Designing a minibinder for ribosomal protein L26

The target is eukaryotic 60S ribosomal protein L26, a component of the large ribosomal subunit.

Target sequence: MKLNKFVSSSRRKSRKRHFTAPSHIRRRLMSTPLSKELRQKYNVKSMPIRKDDEVQVVRGHYKGQQVGKVVQCYRKKWVVYIERIQREKANGASVYVGIHPSKCVIVKLKIDKDRKNILERRSKGRLAALGKDKGKYSEESTAMETS

Starting binder, a helical protein of 94 residues: SEEDERIVDALAAFFLRAMRAGITSAAALRAHFQEEVHEIRRRLGPEIPLEKLQEFGEMFLEMIARGEKNGGLPHAINILENILEDKAGRERSQ

The site on the target combines nonpolar residues (P22, I25, L29, W78), polar ones (S31, S46, H100) and several arginines (R26, R28, R121, R122). All structures and outcomes here are computed, not measured in a laboratory. Each design modifies the current lead, which at first is the starting binder.

Design 1. Q: Binder I79 rests against target L29 and S31, binder G89 grazes target R121, and binder P49 has no steady contact. Does P49V+I79F+G89Y reduce affinity? A: Yes, predicted affinity falls sharply, and the edits are dropped. No reliable bound arrangement emerges. Phenylalanine may be too bulky for position 79, but any of the three edits could be responsible.

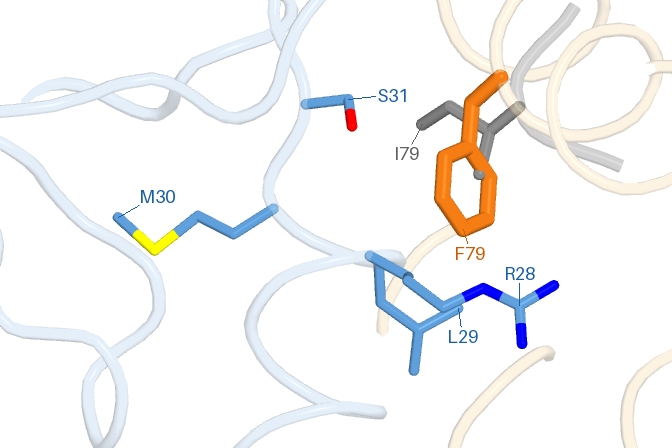
I79F beside target L29 and S31, with the old side chain in gray, the new one in orange and target residues in blue. In every panel, a dashed line is a polar contact in that particular model; the discussion ignores those that don't recur across predictions.

Design 2. Q: Binder M59, in helix 3, lies against target P22, I25 and R26. Where does M59I stand relative to the current lead? A: Ahead in predicted binding, so it becomes the current lead. Isoleucine touches the same residues, while binder H75 loses target P33. The contacts do not explain the gain, though a branched, less flexible side chain may cost less to hold in place.

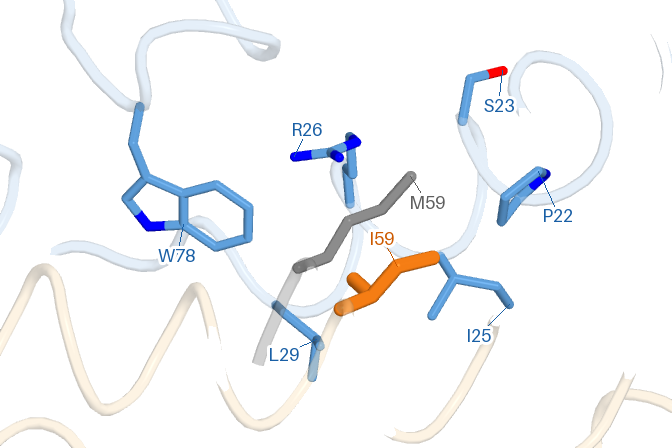
M59I among target P22, I25, R26 and W78.

Design 3. Q: Binder E62 forms a salt bridge with target R26 and leans on target W78. What happens to binding with E62L? A: Predicted binding deteriorates greatly, and the edit is dropped. Leucine still meets W78 but cannot pair with R26. Elsewhere, binder D86 switches its salt bridge from target R121 to R122. The likely lesson is that nonpolar contact cannot replace the negative charge at position 62.

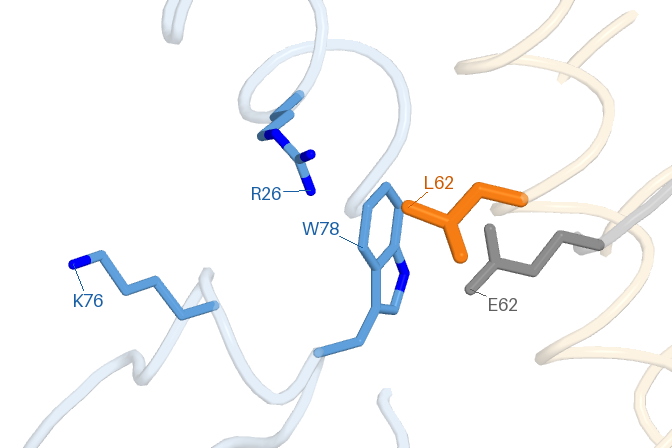
E62L beside target R26, K76 and W78.

Design 4. Q: Binder F56 touches target I25, binder E62 engages target R26 and W78, and binder G89 skims target R121, K124 and G125. Does F56Y+E62K+G89I reduce affinity? A: Yes, computed affinity drops steeply, and the current lead stands. Y56 adds target A21 and I89 meets R121, but K62 has no steady partner. The binder shifts, and its I59 loses target P22 and R26. Repulsion between lysine and R26 is a plausible cause, consistent with E62L, though this design does not isolate it.

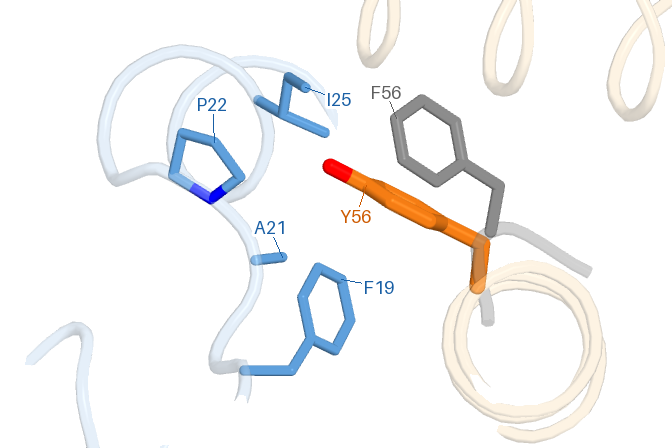
F56Y near target F19, A21, P22 and I25.

Design 5. Q: Binder N70 sits against target H100 and K103, hydrogen bonding to the latter. Where does N70H stand against the current lead? A: About level in predicted binding, and it is not kept. Histidine preserves both contacts and the hydrogen bond, so either polar side chain appears to serve.

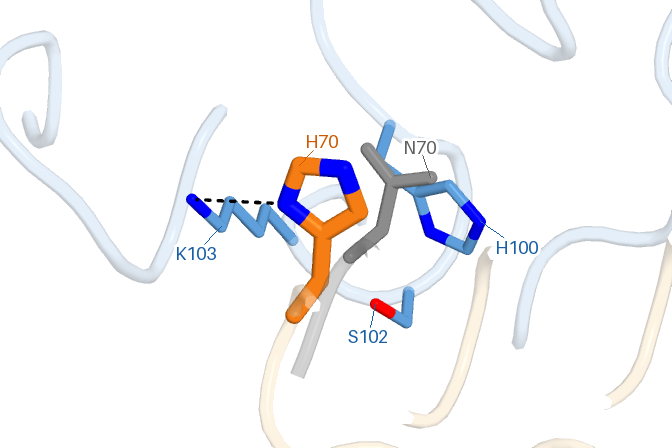
N70H beside target H100, S102 and K103.

Design 6. Q: Binder I79, in helix 4, contacts target L29 and S31. What happens to binding with I79T? A: Modelled binding improves, and the edit joins M59I in the current lead. Threonine keeps the L29 contact and hydrogen bonds to S31. Binder H75 also gains target T32 and P33, and binder N70 gains a backbone hydrogen bond to target R59. With both a methyl and a hydroxyl, threonine probably suits this boundary between nonpolar and polar surface.

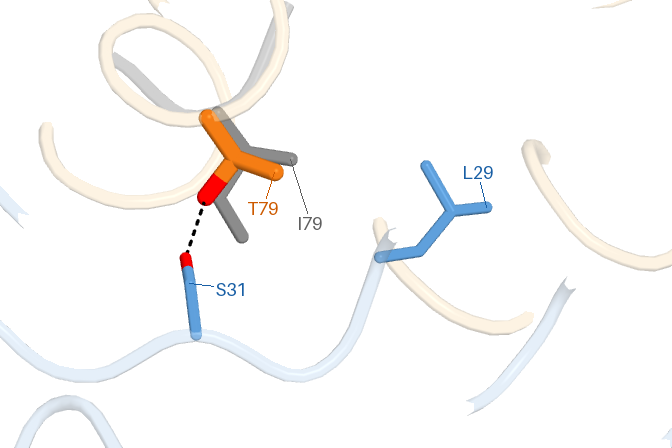
I79T next to target L29 and S31.

Design 7. Q: Binder R66 hydrogen bonds to the backbone of target K76 and K77 and lies along K77 and W78. Binder G67 grazes target H100, and binder G72, in a loop, grazes target R59 and S102. Does R66A+G67N+G72A reduce affinity? A: No, predicted affinity increases, and all three edits enter the current lead. A66 retains only W78, N67 settles against H100, and A72 just brushes S102. Binder I59 gains target W78, while binder N70 loses its bond to target R59. Replacing glycines may stiffen the binder, and trimming the arginine may let W78 sit closer, but no single edit can be credited.

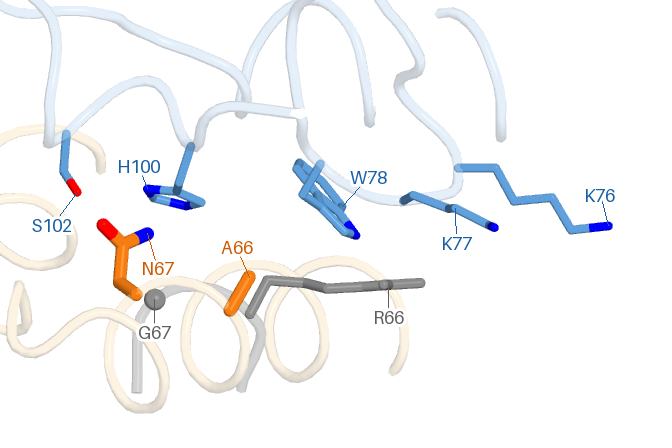
R66A+G67N near target K76, K77, W78 and H100.

Design 8. Q: Binder D4, early in helix 1, scarcely reaches target A21. Where does D4P stand relative to the current lead? A: Roughly level in computed binding, so it is left out. Proline touches target T20, while binder N67 loses target H100. Proline is often tolerated in a helix's first turn, which may be why it costs little here.

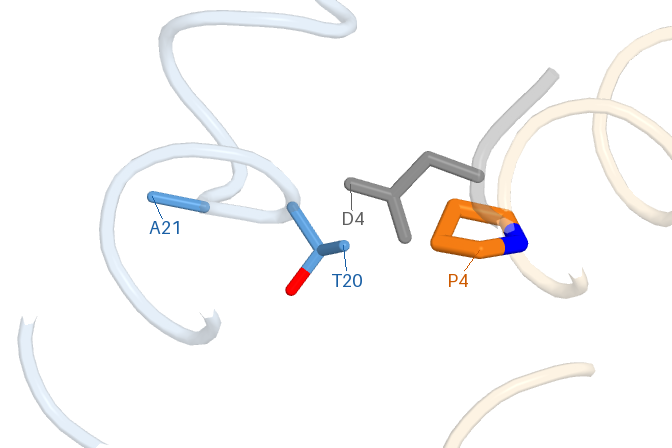
D4P beside target T20 and A21.

Design 9. Q: Binder V8 rests on target I25. What happens to binding with V8E? A: Predicted binding stays about level, and valine remains. Glutamate keeps the I25 contact and forms a salt bridge with target R28, while binder F60 replaces binder F56 against I25. The new ion pair may only repay the cost of taking water away from the charges.

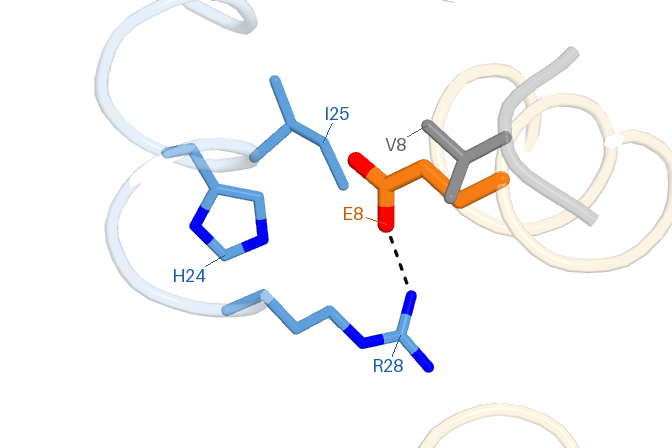
V8E near target H24, I25 and R28.

Design 10. Q: Binder R92, near the end of the chain, touches target A128. Does R92G reduce affinity? A: No, modelled affinity seems steady, and the current lead is unchanged. Glycine makes no lasting contact, which suggests that this peripheral interaction contributes little.

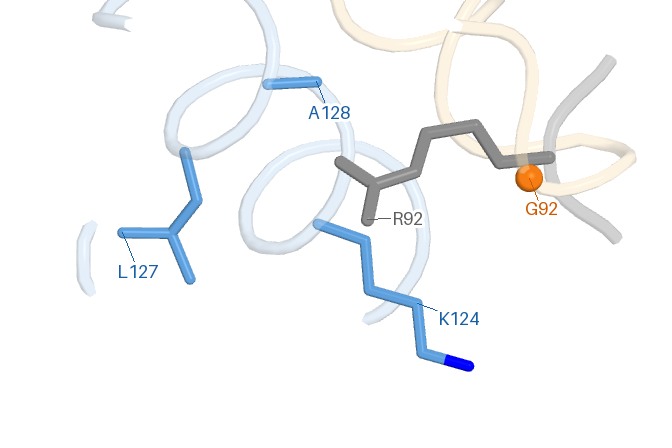
R92G near target K124, L127 and A128.

Design 11. Q: Binder E5 makes only glancing contact with target R28. Where does E5R stand against the current lead? A: About even in predicted binding, and it is not adopted. Arginine finds no steady partner. The charge reversal is probably tolerated because the side chain can point into solvent.

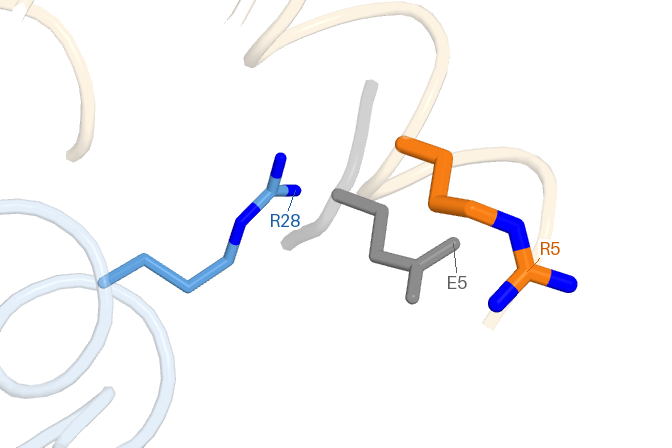
E5R with target R28.

Design 12. Q: Binder E55 lightly brushes target H18 and P22. What happens to binding with E55D? A: Binding is expected to stay much the same, and glutamate is retained. The shorter aspartate has no steady contact, so the original touch probably matters little.

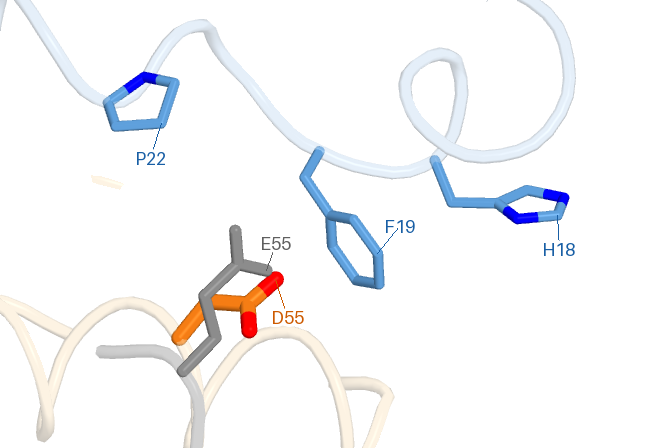
E55D near target H18, F19 and P22.

Design 13. Q: Binder I59 nestles among target P22, I25, R26 and W78. Does I59V reduce affinity? A: No, predicted affinity holds about steady, and isoleucine stays. Valine loses P22 but keeps the rest. Both residues branch next to the backbone, unlike methionine, so compact shape may matter more here than reach.

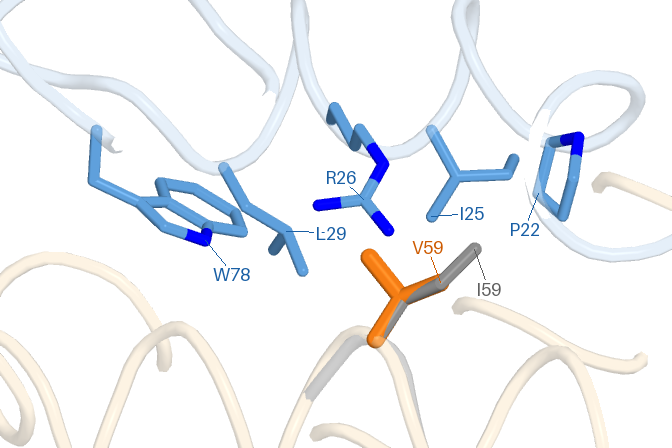
I59V among target P22, I25, R26 and W78, with the old binder overlaid on the new pose.

Design 14. Q: Binder F60 presses on target L29. Where does F60Y stand relative to the current lead? A: Essentially level in computed binding, and it is not carried forward. Tyrosine also meets L29, suggesting that the ring does the work and the hydroxyl adds little.

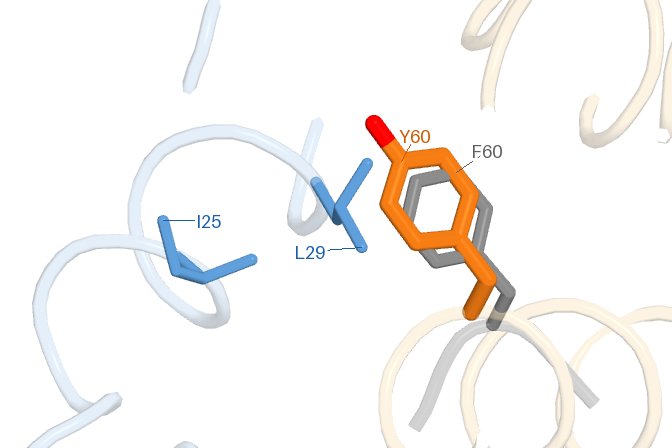
F60Y beside target I25 and L29.

Design 15. Q: Binder D4 grazes target A21, binder E85 touches target G125 and R126, and binder R90 lies on target R121, near the like charge of target R28. What happens to binding with D4K+E85D+R90F? A: Predicted binding is little changed, and none of the edits is kept. The new residues touch the same partners, the close approach of like charges disappears, and binder E5 pairs with target R28, while binder N67 loses target H100. These effects may be small or may cancel.

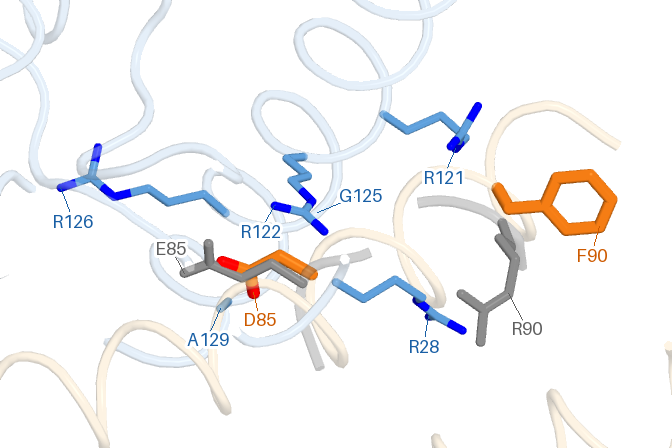
E85D+R90F near target R28, R121, G125 and R126.

Design 16. Q: Binder H75 hydrogen bonds to the backbone of target S31 and fits against target T32, P33 and S102. Does H75T reduce affinity? A: Yes, predicted affinity decreases, so histidine stays. Threonine keeps only S102, and binder T79 also loses its hydrogen bond to S31. The smaller side chain probably cannot span this patch or hold its neighbor in position.

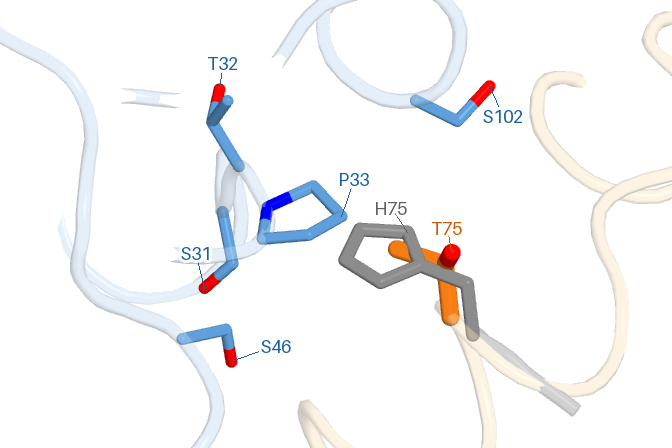
H75T among target S31, T32, P33 and S102.

Design 17. Q: Binder D86 forms salt bridges with target R121 and R122. Where does D86Q stand against the current lead? A: About level in modelled binding, and it is set aside. Glutamine touches both arginines without the salt bridges. Binder E85 now pairs with target R122, and binder N82 hydrogen bonds to it while losing its bond to the backbone of target S46. These neighbors may compensate for the missing charge.

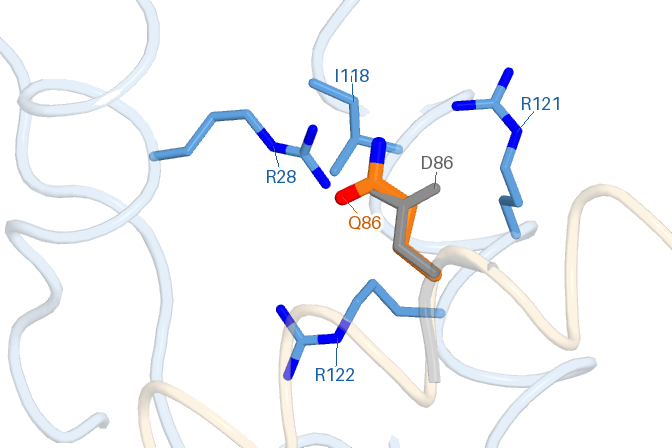
D86Q near target R28, I118, R121 and R122.

Design 18. Q: Binder N78 touches target K45 and hydrogen bonds to target S46, binder E85 meets target G125 and R126, and binder R92 meets target A128. What happens to binding with N78D+E85L+R92A? A: Predicted binding stays roughly level, and the current lead stands. D78 and A92 only skim the former partners, and L85 keeps just R126. New contacts, including a salt bridge from binder D86 to target R28, may offset the losses.

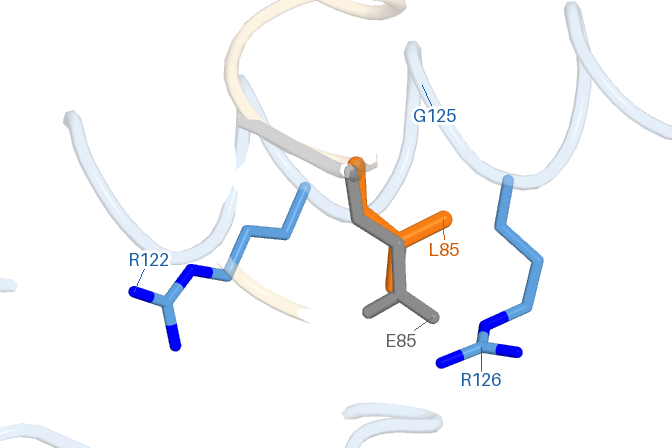
E85L beside target R122, G125 and R126.

The best overall is design 7, which carries M59I+R66A+G67N+G72A+I79T. It is predicted to bind far better than the starting binder, and its interface is modelled with confidence.

Final sequence: SEEDERIVDALAAFFLRAMRAGITSAAALRAHFQEEVHEIRRRLGPEIPLEKLQEFGEIFLEMIAANEKNGALPHAINTLENILEDKAGRERSQ

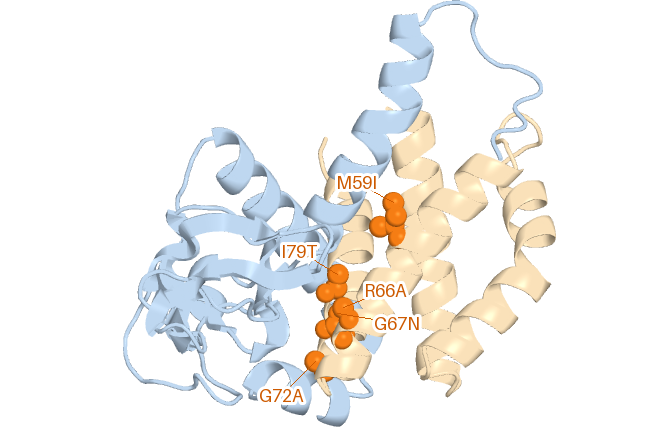
The whole final complex, with the target in pale blue, the binder in pale orange and side chains that differ from the start as orange spheres.

The predictions favor an interface carried by binder helices 3 and 4. In helix 3, they favor a compact, branched nonpolar residue at 59, either isoleucine or valine, and glutamate at 62 to pair with target R26. Either phenylalanine or tyrosine at 60 serves against target L29. Binder A66, N67 and A72 are favored as a set, and position 70 accepts asparagine or histidine to hydrogen bond with target K103. In helix 4, they favor histidine at 75 and threonine at 79, both hydrogen bonding to target S31.

The predictions argue against leucine at binder position 62 and threonine at 75. Lysine at 62 and phenylalanine at 79 are also suspect, though each appears only alongside other edits. Binder positions 4, 5, 8, 55, 78, 85, 86, 90 and 92 tolerate the edits tried, and an extra salt bridge to this arginine-rich target does not by itself ensure better predicted binding.